The target was a transferase, and its binding site combined β-strands with loops, presenting aromatic, aliphatic and charged side chains.

Target sequence: MGISYVEFEDEAGVLRRYRKHVNGRGLVATTAKVDPTAFVDPTAYVDPGAEVQRGAQIGPRAWVDRDAIVAERAVIGVNAHVGRHAVVGRNAVIGPYATVGTDARVQNGARVPRETTVADGDEYRASSEDLRRLGLAA

The starting point was a helical minibinder of 69 residues: DDDAEADRRLYAFLVELSKTMPKSDALRLLYALQDYVDVRFAGEDSERRRIELQAMFRRFRRFIRDREK

Predicted complex (target, then binder):
């Protein structure tokens, strides 16, 4: 077991410590809870207190912010931002460059389009098509 | 050092420029820069530089996102 981490200061001047995740080698804060089966791209970041559950996939340059939760098998697209305390439901797909706002929630199975912003505190609901697509894939 | 100075200047420039455009335009500009950096600094020897630049860009993204329109 080797100890390898990257440190840098955040906006408040607080030194943050990250280690490379076993699956994908992405940067995961030492206080984050990331399941070993979750994939974290080498260029992605998972911030302090965040949780990334089994089977989730964190794409290139994706950013899972402080205390956010990415539930089972959710997919976080290229350069997407899951904001502080946001919750991305099971099997949800966050499109490339999308932003899930602070305290926002993305319903299980919902597909947030590319470049879409889910406003702070809002809930993004799965469409009927999303739910049918998920049912067909399951 | 020269990289840190360049990043600081770029950040300051992007902050000022973003104030003259809608959030959506500022974000698209930022995404293009991030994509460029990912390609330009793709090599293993460039990994630290890429990480540093992307960290600065994430701080800028948060700035834009937190901005009142």
């Amino acid at each position: 077991m080797g100890i390898s981490y990257v440190e840098f200061e955040d906006e408040a001047g607080v030194l943050r410590r990250y280690r490379k995740h076993v699956n994908g080698r992405g940067l995961v804060a030492t206080t984050a809870k990331v399941d070993p089966t979750a994939f974290v791209d080498p260029t992605a970041y998972v911030d302090p207190g965040a949780e990334v559950q089994r089977g989730a996939q964190i794409g290139p340059r994706a950013w899972v912010d402080r205390d956010a939760i990415v539930a089972e098998r959710a997919v976080i697209g290229v350069n997407a931002h899951v904001g502080r305390h946001a919750v991305v439901g099971r099997n949800a797909v966050i499109g490339p460059y999308a932003t899930v706002g602070t305290d926002a929630r993305v319903q299980n199975g919902a597909r947030v389009p590319r470049e879409t912003t889910v406003a702070d505190g809002d809930e993004y609901r799965a469409s009927s098509e999303d739910l049918r697509r998920l049912g067909l894939a399951a | 050092d020269d990289d840190a100075e360049a990043d600081r200047r770029l950040y300051a420039f992007l902050v000022e420029l973003s104030k003259t455009m809608p959030k959506s335009d500022a974000l698209r500009l930022l995404y293009a820069l991030q994509d460029y950096v990912d390609v330009r600094f793709a090599g293993e020897d460039s990994e630290r530089r890429r990480i540093e630049l992307q960290a600065m860009f994430r701080r800028f993204r948060r700035f834009i996102r937190d901005r009142e329109k």

All structures and binding effects described here were predicted by computation, not measured. Each design carried mutations in the binder and was compared with the parent sequence, the best found up to that point.

## Design 1: D2E

D2, in the first helix, had no steady target contact. With D2E, the predicted association seemed to hold. The longer acid also found no partner, and the parent sequence was retained.

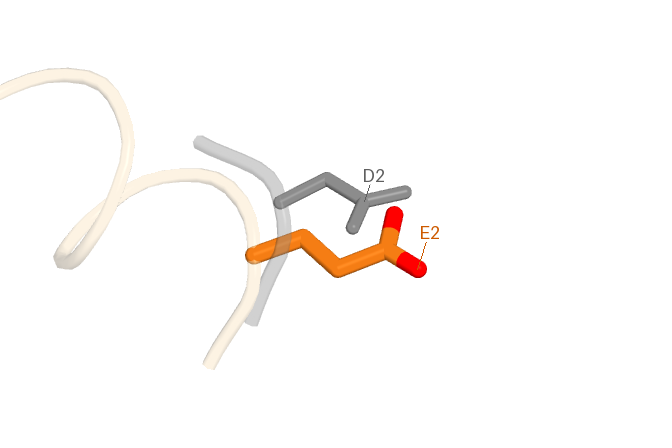
D2E, with the old binder overlaid on the new pose, the old side chain gray, the new one orange, and no target residue (otherwise blue) near enough to draw. Here and below, any dashes link polar atoms that lie close in one sampled model; some don't hold up in repeat predictions, and the text doesn't count them.

## Design 2: Q54H

Q54, in the third helix, lacked a steady partner. The predicted effect of Q54H on affinity was beneficial. Histidine packed against target Y45, probably because its flat ring suited the tyrosine. The mutation was carried forward.

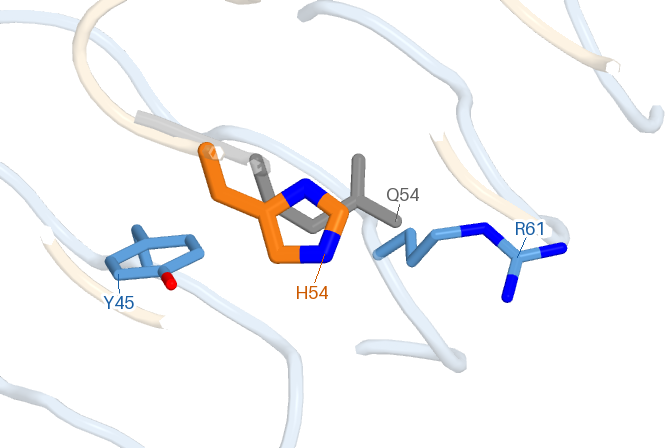
Q54H with target Y45 and R61.

## Design 3: D7I+Y31N

D7 made no steady contact, while Y31, in the second helix, rested on target N79 and Y97. If tested, D7I+Y31N would be expected to come out behind the parent sequence. No reliable pose emerged, so lost aromatic packing was only a possible cause. The pair was dropped.

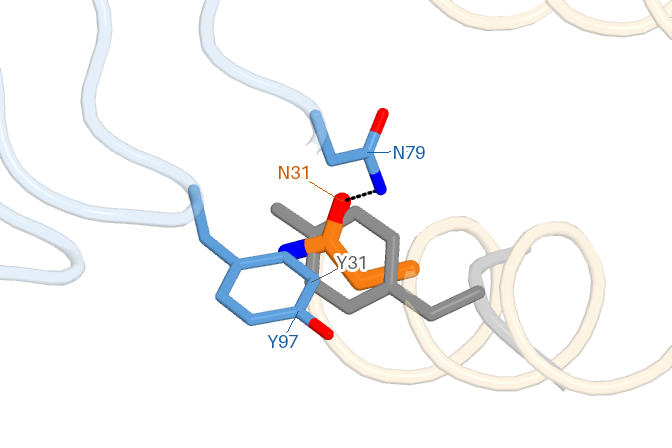
Y31N with target N79 and Y97.

## Design 4: Q34M

Q34 packed against target R61 and hydrogen-bonded to target N79. The Q34M variant and the parent sequence were predicted to bind about equally. Methionine kept the packing without the hydrogen bond, suggesting that this bond was dispensable. The mutation was not adopted.

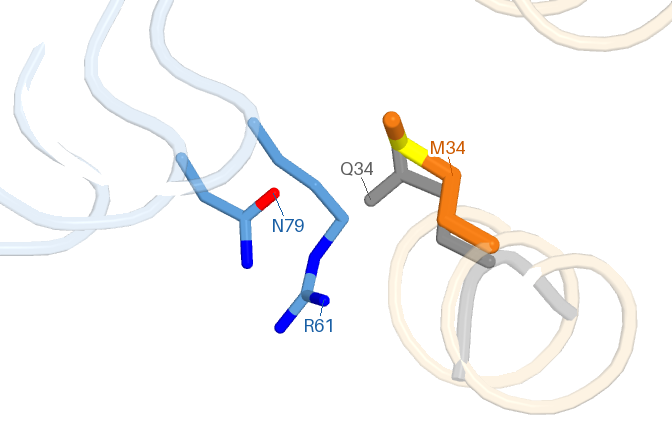
Q34M with target R61 and N79.

## Design 5: A55G

A55, in the third helix, touched target F8. When it came to A55G, predicted binding got worse. Glycine lost that contact and may also have loosened the helix, so alanine stayed.

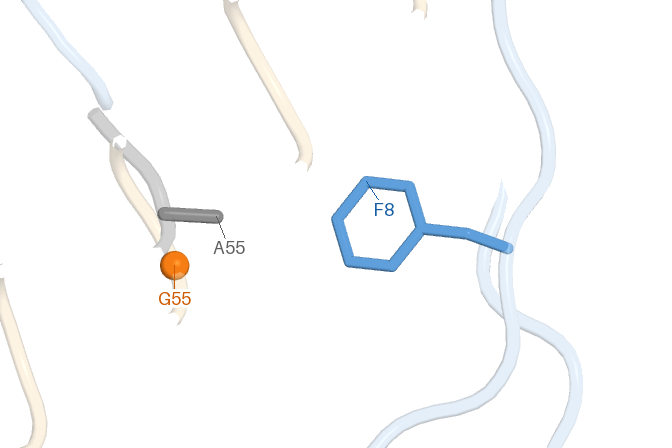
A55G with target F8.

## Design 6: Y31N+D35E

Y31 lay against target N79 and Y97, and D35 formed a salt bridge with target R61. Following Y31N+D35E, the binder was expected to bind about as tightly as before. N31 kept the packing and hydrogen-bonded to target N79, while E35 packed on target R61 and hydrogen-bonded to target Y97. These polar contacts may have offset the missing ring. Neither mutation was kept.

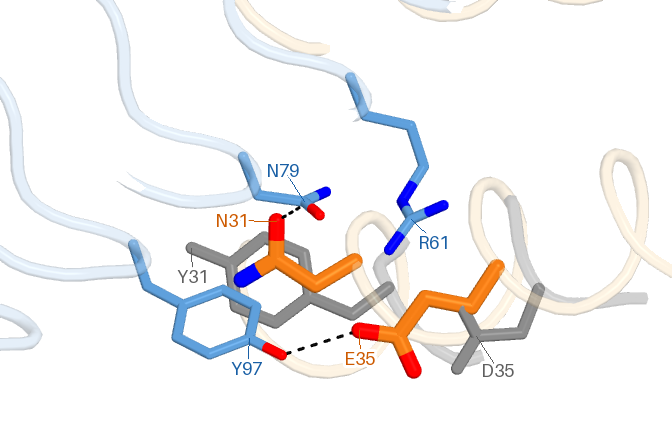
Y31N+D35E with target R61, N79 and Y97.

## Design 7: R28E+R61H+R62Q

R28 grazed target E115, and binder R61 hydrogen-bonded to target N79 and T99. R62 packed on target W63 and paired with target D65, close to the like-charged target R84. With R28E+R61H+R62Q, the modelled association seemed to deteriorate sharply. The pose was too uncertain to interpret, although removing positive charge near target acids was a plausible cause. The design was discarded.

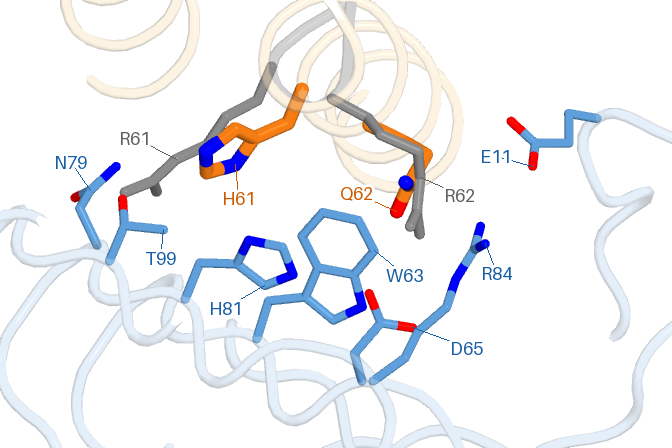
R61H+R62Q with target residues including W63, D65, N79 and T99.

## Design 8: Y31N+E52K

Y31 contacted target N79 and Y97, whereas E52 had no steady partner. The computed effect of Y31N+E52K on affinity was detrimental, and the pair was dropped. No dependable pose was found. Y31N had now accompanied two losses and a tie, hinting that tyrosine was the safer residue.

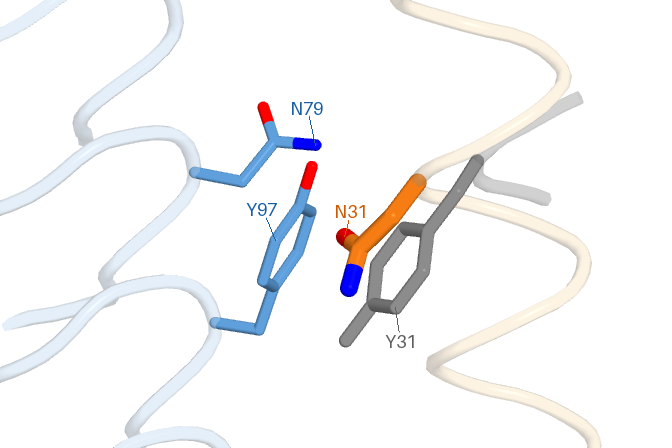
Y31N with target N79 and Y97.

## Design 9: R61Q+R65A

Binder R61 hydrogen-bonded to target N79 and T99, while R65 touched target T99 and formed a salt bridge with target D120. In a test, R61Q+R65A would be expected to finish level with the parent sequence. A65 lost its contacts, but Q61 hydrogen-bonded to target Y45 and packed on target W63, perhaps compensating. Neither arginine appeared essential, though both were retained.

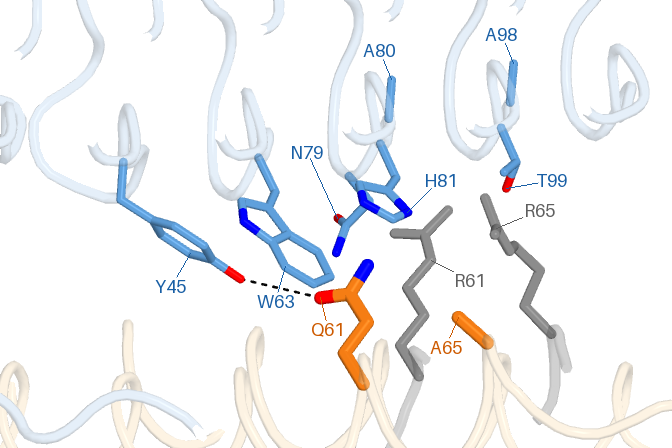
R61Q+R65A with target residues including Y45, W63, N79 and T99.

## Design 10: D35E+A55F+R62K

D35 paired with target R61, A55 touched target F8, and R62 engaged target W63 and D65. Against the parent sequence, the D35E+A55F+R62K variant was predicted to bind tighter. F55 reached target F8, R16 and Y18, E35 packed on target R61, and K62 had no steady partner. Filling the aromatic patch was a likely benefit, although no mutation was isolated. All three were carried forward.

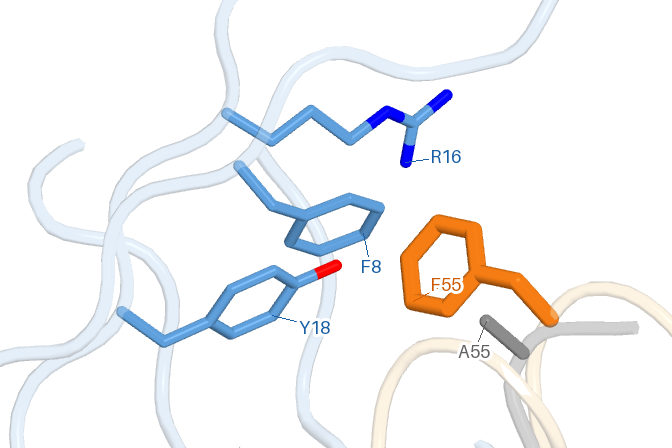
A55F with target F8, R16 and Y18.

## Design 11: R48L+F55A

R48 hydrogen-bonded to the backbone of target E7, and F55 lay against target F8, R16 and Y18. For R48L+F55A, predicted binding got much worse. L48 made no steady contact, and A55 reached only target F8. Either the emptied patch or the lost hydrogen bond could have contributed, and the design was set aside.

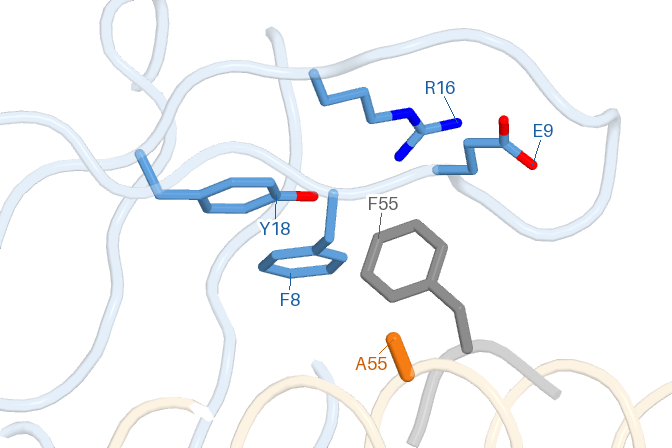
F55A with target F8, E9, R16 and Y18.

## Design 12: Q34M+K62R

Q34 hydrogen-bonded to target N79, while K62 had no steady contact. Following Q34M+K62R, the binder was expected to hold the target more tightly. M34 packed on target R61, and the restored R62 formed salt bridges with target E11 and D65 while lying on target W63. Since Q34M alone had been neutral in an earlier background, arginine's broad, flat charged group was the likelier contributor. Both were kept.

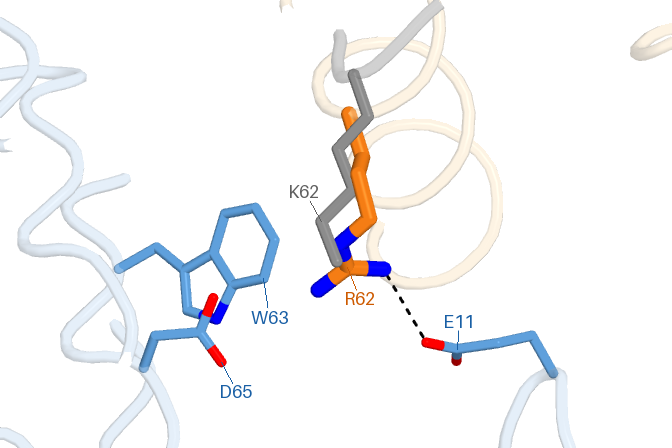
K62R with target E11, W63 and D65.

## Design 13: E47D+F55N+R62Q

E47 paired with target K20, F55 packed on target F8, Y18 and Y45, and R62 engaged target E11, W63 and D65. With E47D+F55N+R62Q, the predicted association seemed to weaken greatly. Binder D47 kept the salt bridge, but N55 touched only target F8 and Q62 lost its partners. The latter two mutations were therefore the likelier causes, and none was kept.

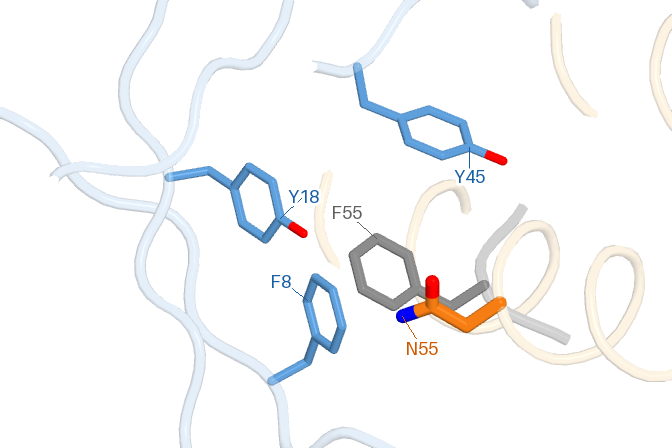
F55N with target F8, Y18 and Y45.

## Design 14: R28E+I51V+R58Y

R28 paired with target E115, and I51 packed on target V6, L27 and Y45. R58 paired with target D47 and lay on target W63, near the like-charged target R16. The predicted effect of R28E+I51V+R58Y on affinity was strongly detrimental. E28 lost contact, and V51 exchanged target L27 for F8. Y58 stayed on target W63 and hydrogen-bonded to the backbone of target R61. The lost salt bridges may have outweighed that bond, and the design was discarded.

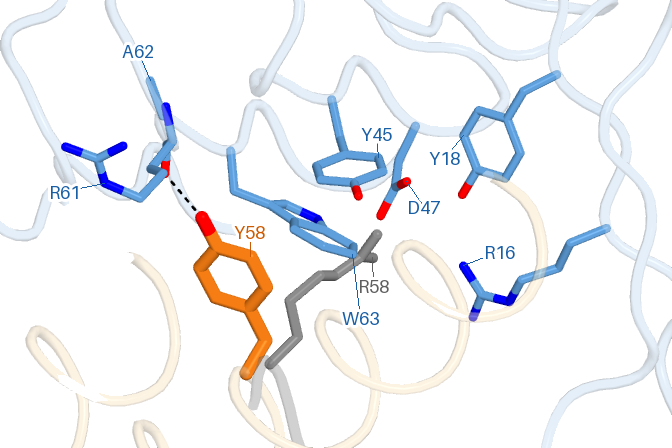
R58Y with target residues including R16, D47, R61 and W63.

## Design 15: D2E

D2 still had no steady partner in the current parent sequence. If tested, D2E would be expected to come out level with it. Glutamate again stayed clear of the target and was not adopted.

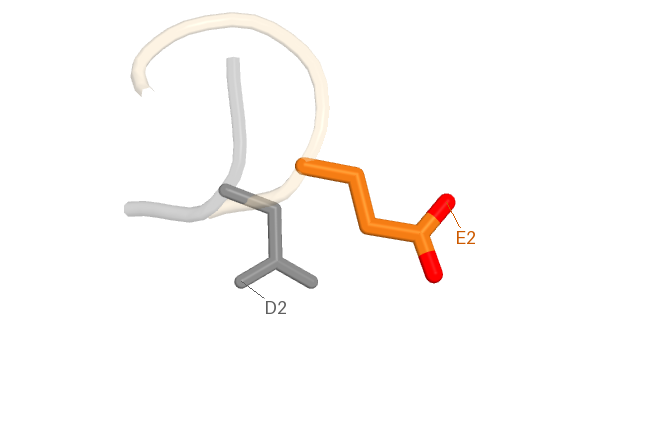
D2E, with no target residue near enough to draw.

## Design 16: R48L+E52K

R48 hydrogen-bonded to the backbone of target E7, and E52 now touched target F8. Relative to the parent sequence, the R48L+E52K variant was predicted to bind tighter. L48 only brushed target I3 and V6, and K52 had no steady partner, so the contacts did not explain the gain. Both were carried forward, and their success together suggested that Y31N and F55A had driven the losses in designs 8 and 11.

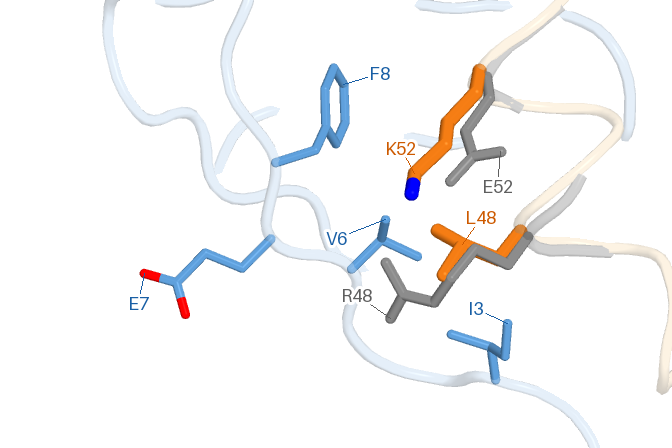
R48L+E52K with target I3, V6, E7 and F8.

## Design 17: L30Y+R61F

L30 had no steady contact, while binder R61 packed on target H81 and hydrogen-bonded to target T99 and the backbone of target N79. When it came to L30Y+R61F, predicted binding got better. F61 packed against target W63 and H81, Y30 grazed target W63, and binder Y31 gained a hydrogen bond to the backbone of target Y97. Ring packing probably suited this surface, though the two contributions could not be separated. Both were kept.

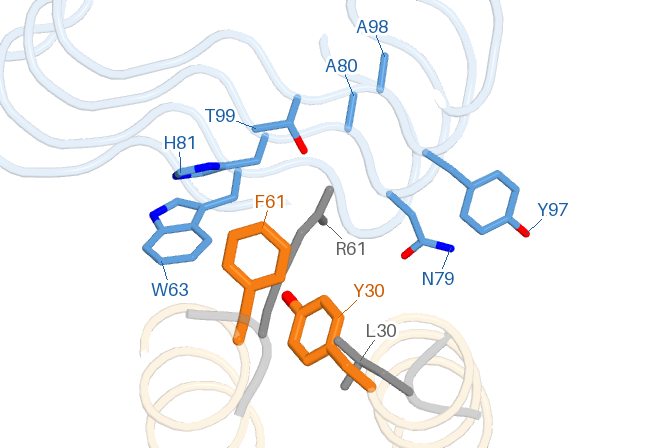
L30Y+R61F with target residues including W63, N79, H81 and Y97.

## Design 18: D38Y+F55W

D38 packed on target T43 and formed a salt bridge with target R61, while F55 contacted target F8, R16, Y18 and Y45. Following D38Y+F55W, the binder was expected to bind far less tightly. Y38 touched only target T43, and W55 lay on target F8, D10 and R16, away from both tyrosines. The lost charge pair, an oversized ring or both may have been responsible. The pair was dropped.

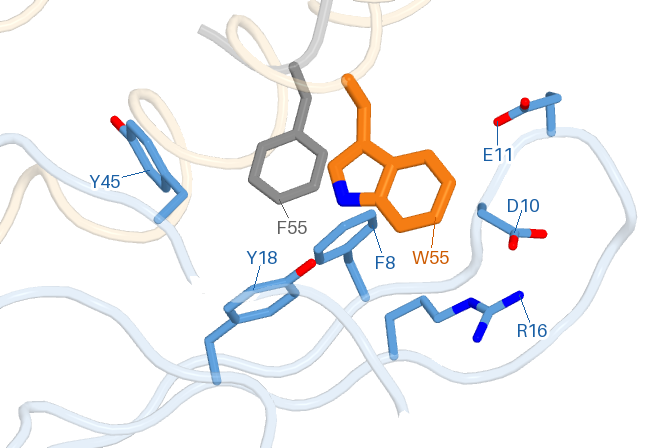
F55W with target F8, D10, E11, R16, Y18 and Y45.

## Design 19: E47K+K52S+F55R

E47 paired with target K20, K52 now touched target F8, and F55 occupied the aromatic patch. With E47K+K52S+F55R, the modelled association seemed to deteriorate severely. K47 placed a like charge beside target K20, and S52 lost contact. R55 kept target F8 and hydrogen-bonded to the backbone of target E9, but left both tyrosines. Repulsion and poorer packing probably combined, and the parent sequence stood.

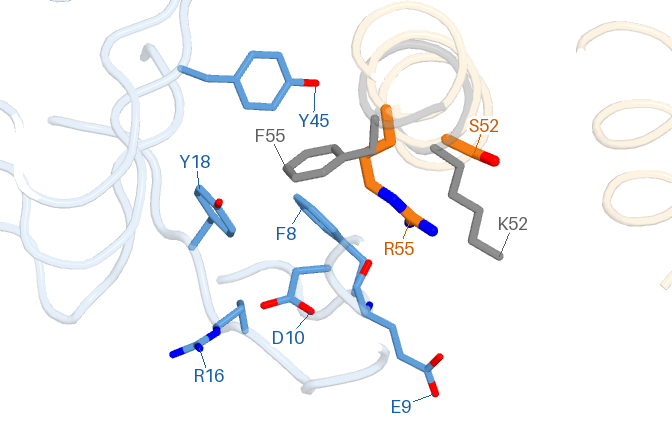
K52S+F55R with target residues including F8, E9, Y18 and Y45.

## What the predictions favored

The best was design 17, predicted to bind far better than the starting sequence and with a confidently modelled interface. It carried L30Y+Q34M+D35E+R48L+E52K+Q54H+A55F+R61F.

Final sequence: DDDAEADRRLYAFLVELSKTMPKSDALRLYYALMEYVDVRFAGEDSELRRIKLHFMFRRFFRFIRDREK

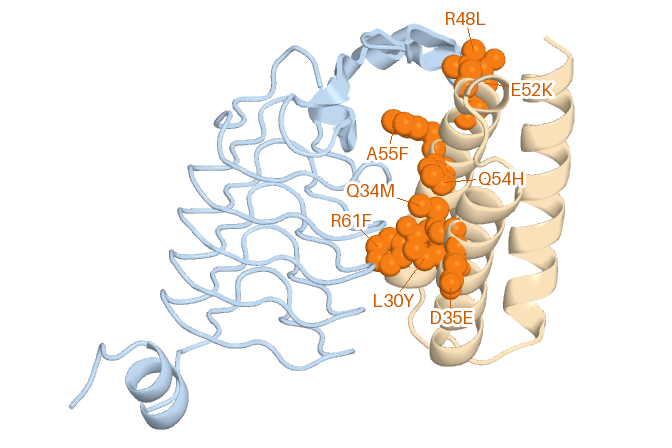
The final complex, with the target pale blue, the binder pale orange and side chains that differ from the start as orange spheres.

The predictions favored rings and nonpolar side chains along the binder's third helix. These were phenylalanine at 55 against target F8, R16, Y18 and Y45, histidine at 54 against target Y45, and phenylalanine at 61 against target W63 and H81. Binder L48 and I51 added packing around target F8, and Y31 in the second helix covered target N79 and Y97.

Around this core, the favored design matched the target's charges. Binder D38 and E47 faced target R61 and K20, while binder R58, R59, R62 and R65 faced target D47, E11, D65 and D120, respectively.

The predictions argued against small, polar or oversized residues at binder position 55, charge reversal at 28 or 47, tyrosine at 38 or 58, glutamine at 62 and, less consistently, asparagine at 31. Except for A55G, these cautions came from combined mutations, so they remained inferences about the individual positions.